The target is 4a-hydroxytetrahydrobiopterin dehydratase.

Target sequence: MALDAADAAIAALAGWSRQDEKWMQGSYRFSTFPAAIAFVDRVAEIAEAMNHHPFIAIDYKKVTLRLTTWHAGGLTELDLESARRYNEIYETSIPARG

Starting minibinder sequence: MRFTIIIIPDNPGEPPVPVTITLPDDDDDDDDDDIALAAAAAERIVAHLKKAGYRRAIVGGEVYDISKPIDFEEAFRRLR

The two are predicted to dock like this:
């Protein structure tokens, strides 16, 4: 995928940024550790369904996901679609503000 | 405290999948509940990856066959 096209698509993904030519990264914050773990469980379900798995780092109440398409040597639409689904889970898993 | 599980894929050409869990390094708090939550999460993640065809995981430097039960709570407590 051309880097300009990837950057345009990533700009629409809240919380995600391109880290280099091959990787993108997103972070999600939670009010409790159990909420962060519940999110990771949902992420694992999506990764299995898509047969496309992110690197997962859980820093207590913060979850960081890193995406690339290894066999393509960089970012593909599969990474973008994965990030979209992870954002959808996060948006539906956050308590109402306020 | 930091716990790392490296899932070894069965499919050629796919990279290992590291899952890292970092808990606060606060000696005043009872971290037994956090360790139990981390272990339960690890067990759930491994269950999903087992369905995807993964067979082995590295926990605390030891290689496990994920088709067999893994006591993640014990493994994580030994690393604290």
């Amino acid at each position: 995928m051309a880097l300009d096209a990837a950057d345009a698509a990533i700009a629409a993904l809240a919380g995600w940024s391109r880290q280099d030519e091959k990787w993108m990264q997103g972070s999600y914050r939670f009010s409790t550790f159990p909420a962060a773990i519940a999110f990771v469980d949902r992420v694992a379900e999506i990764a299995e369904a898509m047969n496309h798995h992110p690197f997962i780092a859980i820093d207590y109440k913060k979850v960081t996901l890193r995406l690339t398409t290894w066999h393509a040597g960089g970012l593909t639409e599969l990474d973008l679609e994965s990030a979209r689904r992870y954002n959808e889970i996060y948006e539906t898993s956050i308590p109402a503000r306020g | 405290m930091r716990f790392t599980i490296i899932i070894i894929p069965d499919n050629p050409g796919e990279p290992p999948v590291p899952v890292t869990i970092t808990l606060p390094d606060d000696d005043d708090d009872d971290d037994d509940d956090d360790i139990a939550l981390a272990a339960a999460a690890a067990e759930r993640i491994v269950a999903h990856l087992k369905k995807a065809g993964y067979r082995r995981a590295i926990v605390g430097g030891e290689v496990y066959d994920i088709s067999k039960p893994i006591d993640f709570e014990e493994a994580f407590r030994r690393l604290r």

All structures and shifts in binding described here were predicted by a computational model, not measured.

## Variant 1

V19->G, L37->I and L49->P together weakened predicted binding. Binder strand residue V19 had grazed target I56, while helix residues L37 and L49 had rested against target F33/P34 and H53, respectively. The variant could not be placed reliably on the target. Glycine can loosen a strand and proline can break a helix, so either may have contributed.

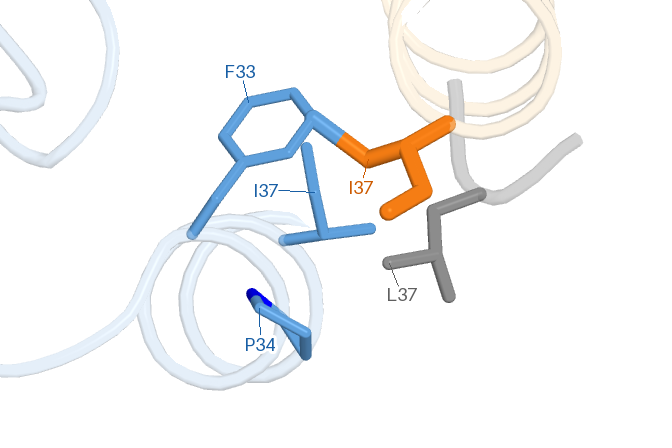
L37->I near target F33, P34 and I37, with the old side chain gray, the new one orange and target residues blue. Each close-up shows one of several predicted models, with close polar atoms joined by dashes; the text goes by what most predictions agree on, which may be fewer bonds.

## Variant 2

With V17->N and K51->R, predicted affinity rose. On the binder strand, valine had only brushed target H53 and P54, whereas asparagine hydrogen-bonded to the P54 backbone and lay against F55. Binder loop residue 51 lost most of its contact with target E48. The new hydrogen bond is a plausible cause, though neither change was tested alone. This became the parent sequence.

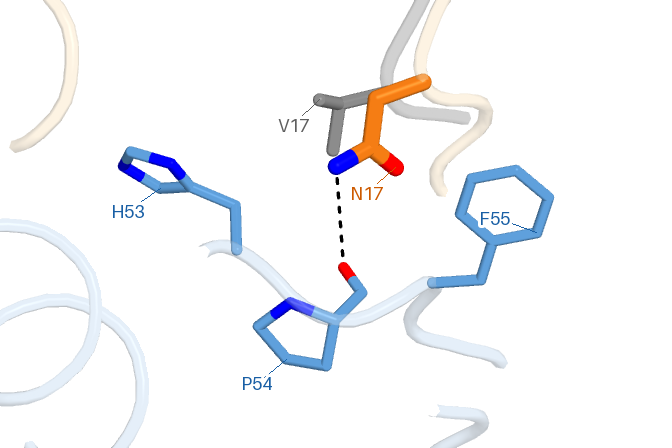
V17->N beside target H53, P54 and F55.

## Variant 3

Combining P24->I, I45->M and Y54->D made predicted binding much weaker. In the parent sequence, these binder residues had touched target Y60, V40 and H53, respectively, with Y54 also forming a hydrogen bond. No dependable complex emerged, leaving it unclear which change did the damage.

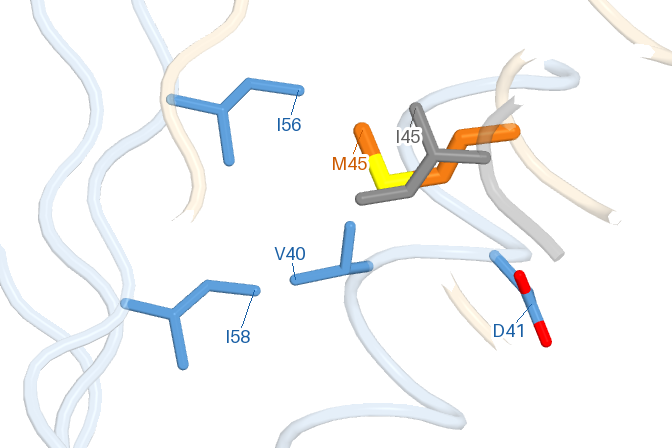
I45->M among target V40, D41, I56 and I58.

## Variant 4

Predicted affinity fell with P16->V and R51->M. These binder loop residues had only skimmed target F55 and E48, respectively, yet the variant's placement became uncertain. Such light contacts do not explain the result, though losing proline's rigidity or a positive charge near E48 might.

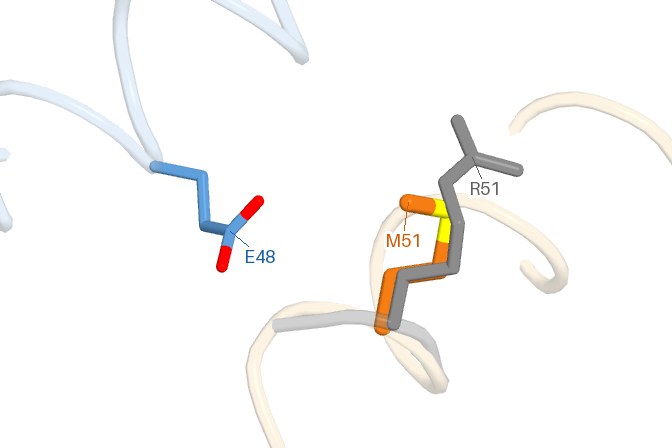
R51->M next to target E48.

## Variant 5

P18->D, I21->T and L23->G gave weaker predicted binding. These binder strand residues had covered target F55, I58 and F33/Y60, respectively. Making them charged, polar or smaller probably stripped away hydrophobic contact, although the model found no convincing arrangement in which to check this.

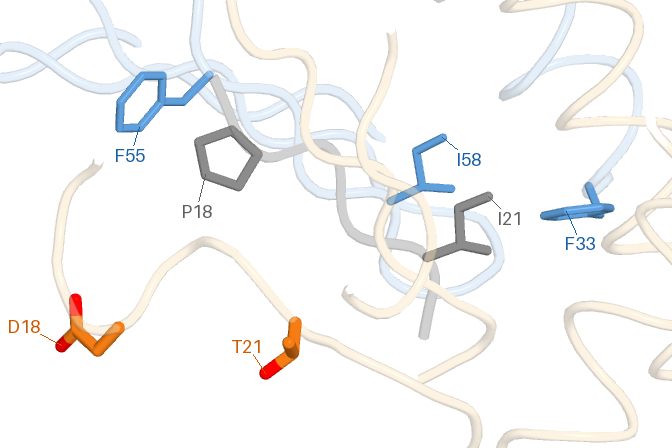
P18->D and I21->T laid onto the earlier design's pose, near target F33, F55 and I58.

## Variant 6

L23->M left predicted affinity essentially unchanged. Methionine met target F33 and Y60 just as leucine had, suggesting that this binder strand position accepts a flexible hydrophobic residue of similar size. The parent sequence was kept.

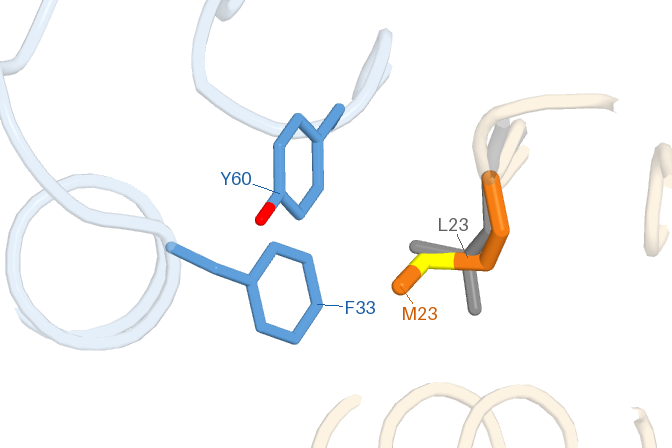
L23->M against target F33 and Y60.

## Variant 7

L49->M made predicted binding much stronger. In the parent sequence, this binder helix leucine no longer had a consistent target contact, but methionine reached target H53. Its longer, unbranched side chain probably fitted the histidine ring better. The gain came even though binder Y54 lost its hydrogen bond to H53, and M49 was carried forward.

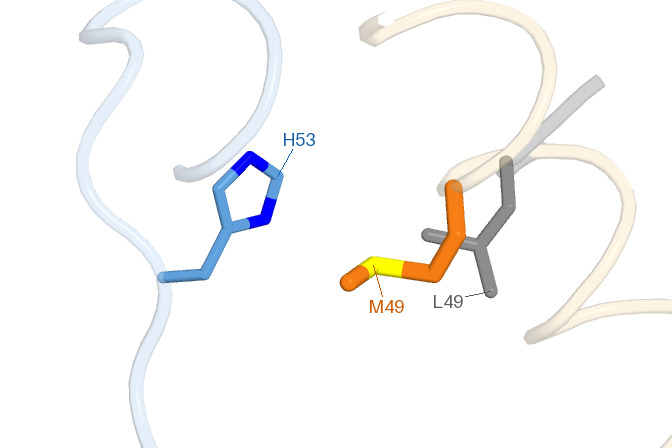
L49->M beside target H53.

## Variant 8

Predicted affinity rose with P18->L, D34->L and V63->T. Binder L18 kept the contact with target F55 and restored a backbone hydrogen bond to I56, plausibly because leucine has the backbone NH that proline lacks. On the binder helix, L34 nestled against target F33 and Y60, which aspartate had not engaged. Binder residue 63 stayed off the interface.

Binder N17 also gained a hydrogen bond to the target H53 backbone, and binder T22 one to target D59. Credit could not be divided among the changes, and all three entered the parent sequence.

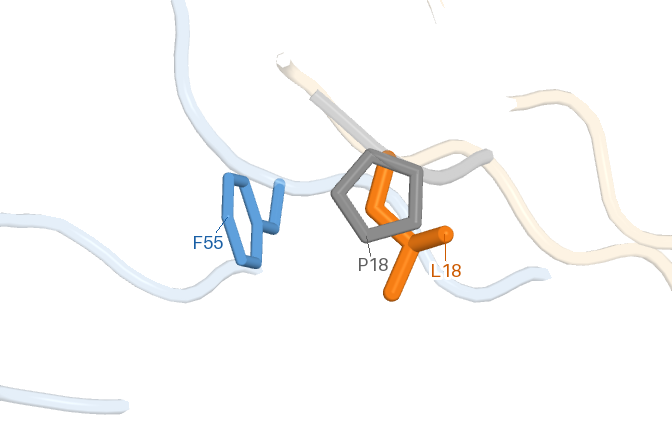
P18->L against target F55.

## Variant 9

L37->E, A40->G and A52->S made no appreciable difference to predicted binding. Binder E37 kept leucine's contact with target F33 and added P34 and I37, while residue 40 remained clear of the target. In the binder loop, S52 hydrogen-bonded to target H53, which alanine had only grazed. A charge beside hydrophobic residues may have offset these additions, and the parent sequence stayed.

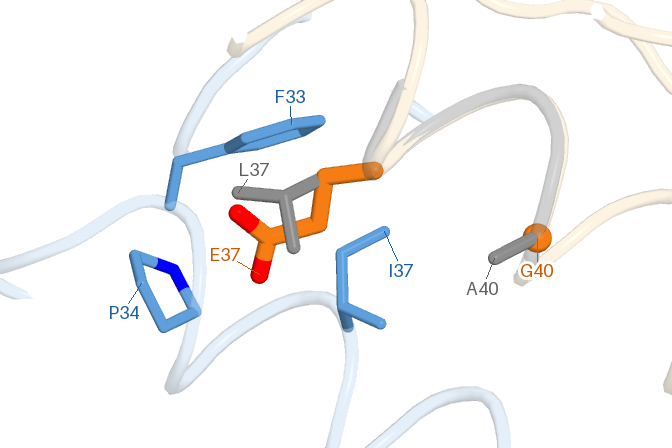
L37->E and A40->G near target F33, P34 and I37.

## Variant 10

A38->I sharply lowered predicted affinity. Isoleucine pressed against target F33, which the binder helix alanine had scarcely reached, but binder N17 lost its hydrogen bond to the target H53 backbone. The added bulk may have shifted the binder, so more local contact did not mean a better fit.

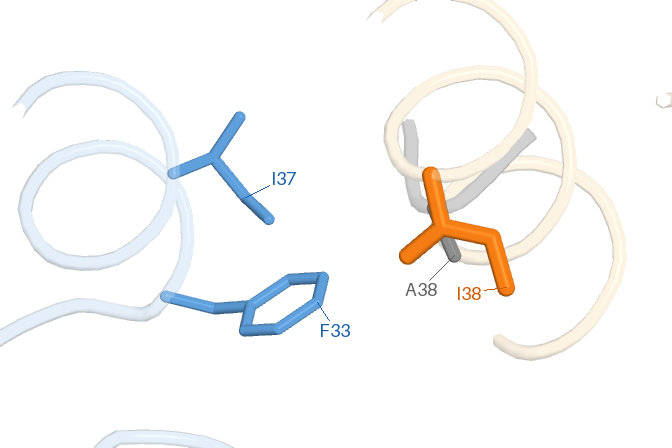
A38->I beside target F33 and I37.

## Variant 11

Pairing L37->E with A52->S weakened predicted binding. Binder E37 touched target F33 and P34, and S52 again hydrogen-bonded to target H53. Unlike in variant 9, which also carried A40->G, E37 missed target I37 and binder N17 lost its bond to the H53 backbone. The effect of these changes therefore seemed to depend on their surroundings.

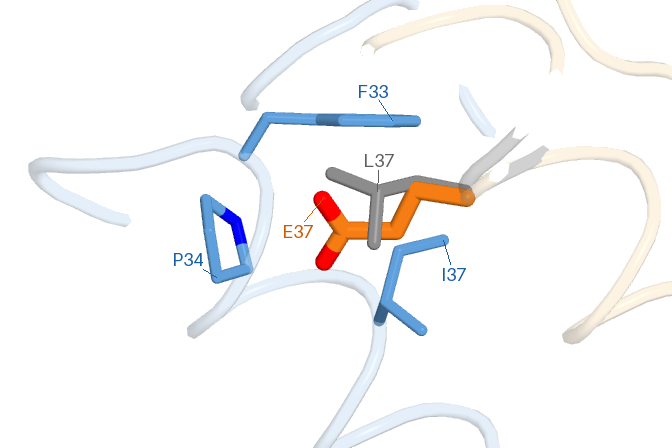
L37->E near target F33, P34 and I37.

## Variant 12

Predicted affinity fell steeply with L23->I and R44->A. Binder residue 23 still met target F33, but shortening helix residue 44 removed its salt bridge and most of its contact with target D41. The bond from binder N17 to target H53 also disappeared. The lost charge pair is the likeliest cause, though it was not isolated.

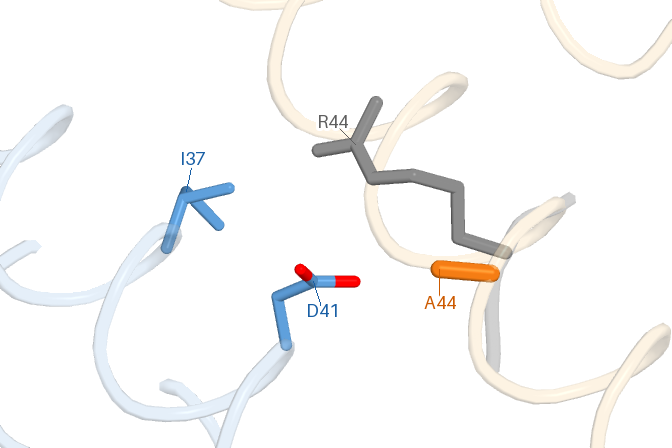
R44->A opposite target I37 and D41.

## Variant 13

L18->F and I21->Y resulted in weaker predicted binding. The binder's new rings kept the contacts with target F55 and I58, respectively, and residue 18 still paired with the I56 backbone. However, binder T22 lost its hydrogen bond to target D59, perhaps because the larger side chains nudged the strand.

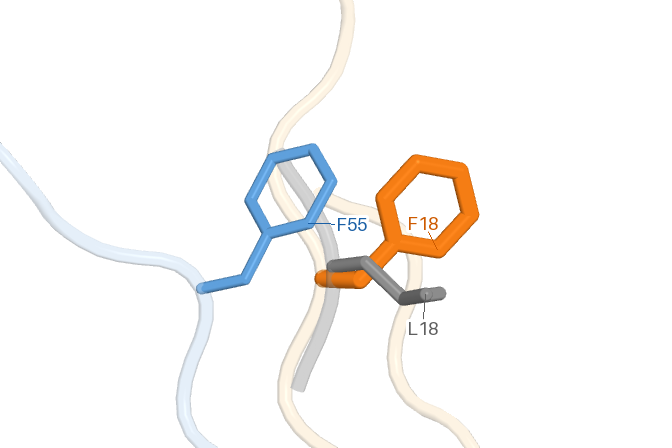
L18->F against target F55.

## Variant 14

With A52->S alone, predicted affinity held about level. The binder's serine turned a glancing contact with target H53 into a closer, hydrogen-bonded one, and binder R51 settled against target E48. A hydrogen bond here may do little more than replace one to water. The change was not retained.

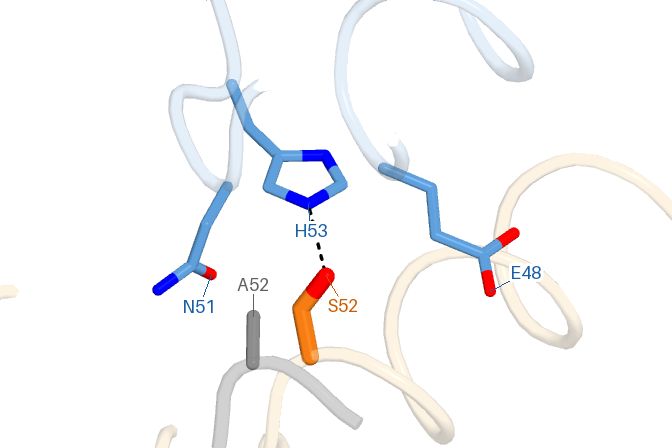
A52->S near target E48, N51 and H53.

## Variant 15

V46->A together with A52->S lowered predicted affinity. Binder S52 bonded to target H53 as before, and helix residue 46 had no regular target contact in either form. Since A52->S alone was neutral, V46->A was implicated. It may have weakened the binder's internal support, and binder N17 again lost its bond to H53.

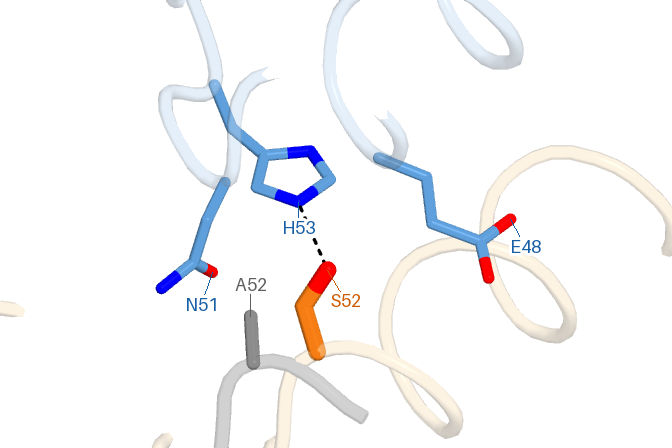
A52->S with target E48, N51 and H53.

## Variant 16

L34->Y and A38->R left predicted binding far weaker. On the binder helix, L34 had fitted against target F33 and Y60, with A38 just reaching F33. The variant had no trustworthy placement. Crowding around F33 would be consistent with variant 10, but either change could have been responsible.

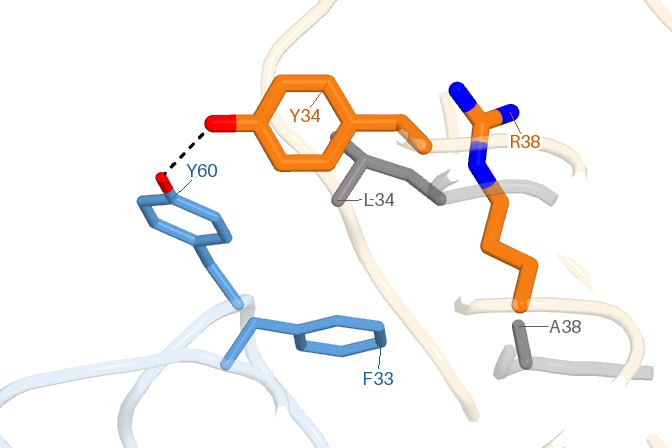
L34->Y and A38->R near target F33 and Y60.

## Variant 17

P24->E caused a large fall in predicted affinity. The binder loop's proline had leaned against target Y60, whereas glutamate lost that contact and sat close to the negatively charged target D59. Repulsion probably compounded the loss of a rigid, nonpolar contact.

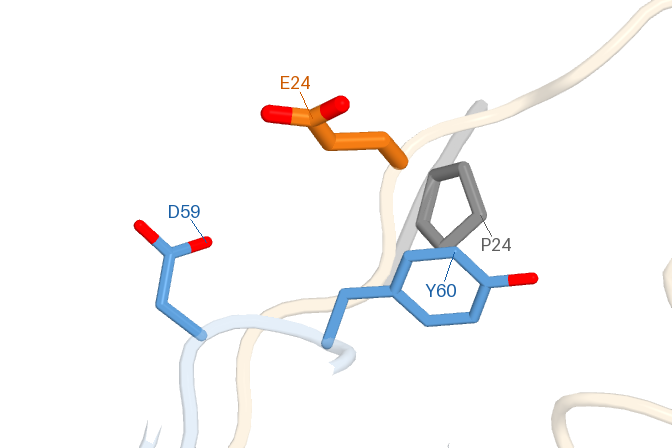
P24->E beside target D59 and Y60.

## Variant 18

Predicted binding was much weaker with P15->M, L18->I and A38->L. Binder loop residue 15 extended its contact from target W70 to W23 and F55, I18 preserved leucine's contacts, and L38 still only brushed target F33. Meanwhile, binder N17 lost both its bond to target H53 and its contact with F55. Enlarging residue 38 had again accompanied a large loss, though its share was unknown.

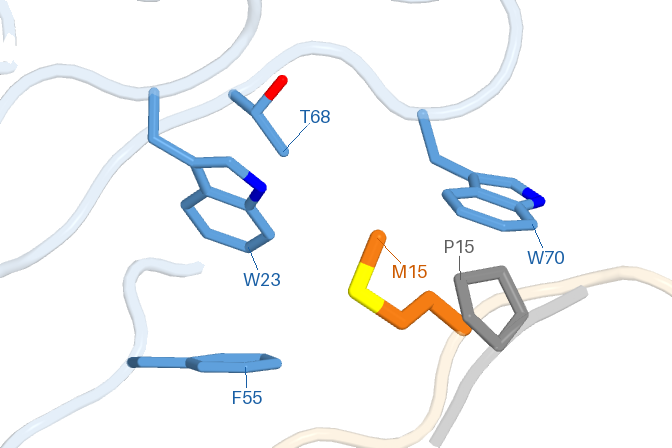
P15->M among target W23, F55, T68 and W70.

## The best design and what the target wants

Variant 8 was the best overall, with a confidently modelled interface and much stronger predicted binding than the starting design. It carried V17->N, P18->L, D34->L, L49->M, K51->R and V63->T.

Final sequence: MRFTIIIIPDNPGEPPNLVTITLPDDDDDDDDDLIALAAAAAERIVAHMKRAGYRRAIVGGETYDISKPIDFEEAFRRLR

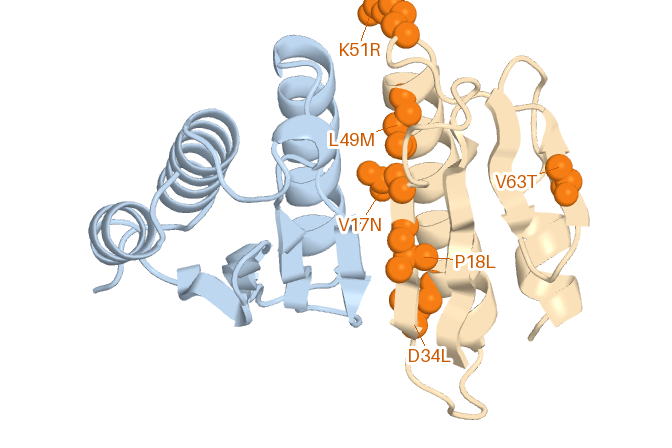
The final complex, with the target pale blue, the binder pale orange and side chains that differ from the start as orange spheres.

The predictions favored a binder strand paired with the target's strand edge, through backbone hydrogen bonds from binder L18, T20 and T22 to target I56, I58 and Y60. Medium-sized hydrophobic residues suited this strand: L18 against target F55, I21 against I58, and leucine or methionine at 23 against F33. Binder P15 and P24 flanked it, contacting target W70 and Y60. Binder N17 supplied a polar link to the target H53 and P54 backbone, and every variant seen to lose the H53 bond had weaker predicted binding.

Along the binder helix, the predictions favored leucines at 34 and 37 by target F33, a small residue at 38, and a positive R44 opposite target D41. Binder A41, I45 and H48 completed that face against target I37, V40 and A44/E45/E48, respectively. Methionine at binder position 49, reaching target H53, gave the clearest gain from a single change.

The predictions argued against extra bulk at binder position 38 and negative charge at 24. Less directly, they disfavored removing R44, trimming V46, and making the strand's hydrophobic residues polar, very small or aromatic. Added contacts were no guarantee of higher predicted affinity, especially when existing ones were lost elsewhere.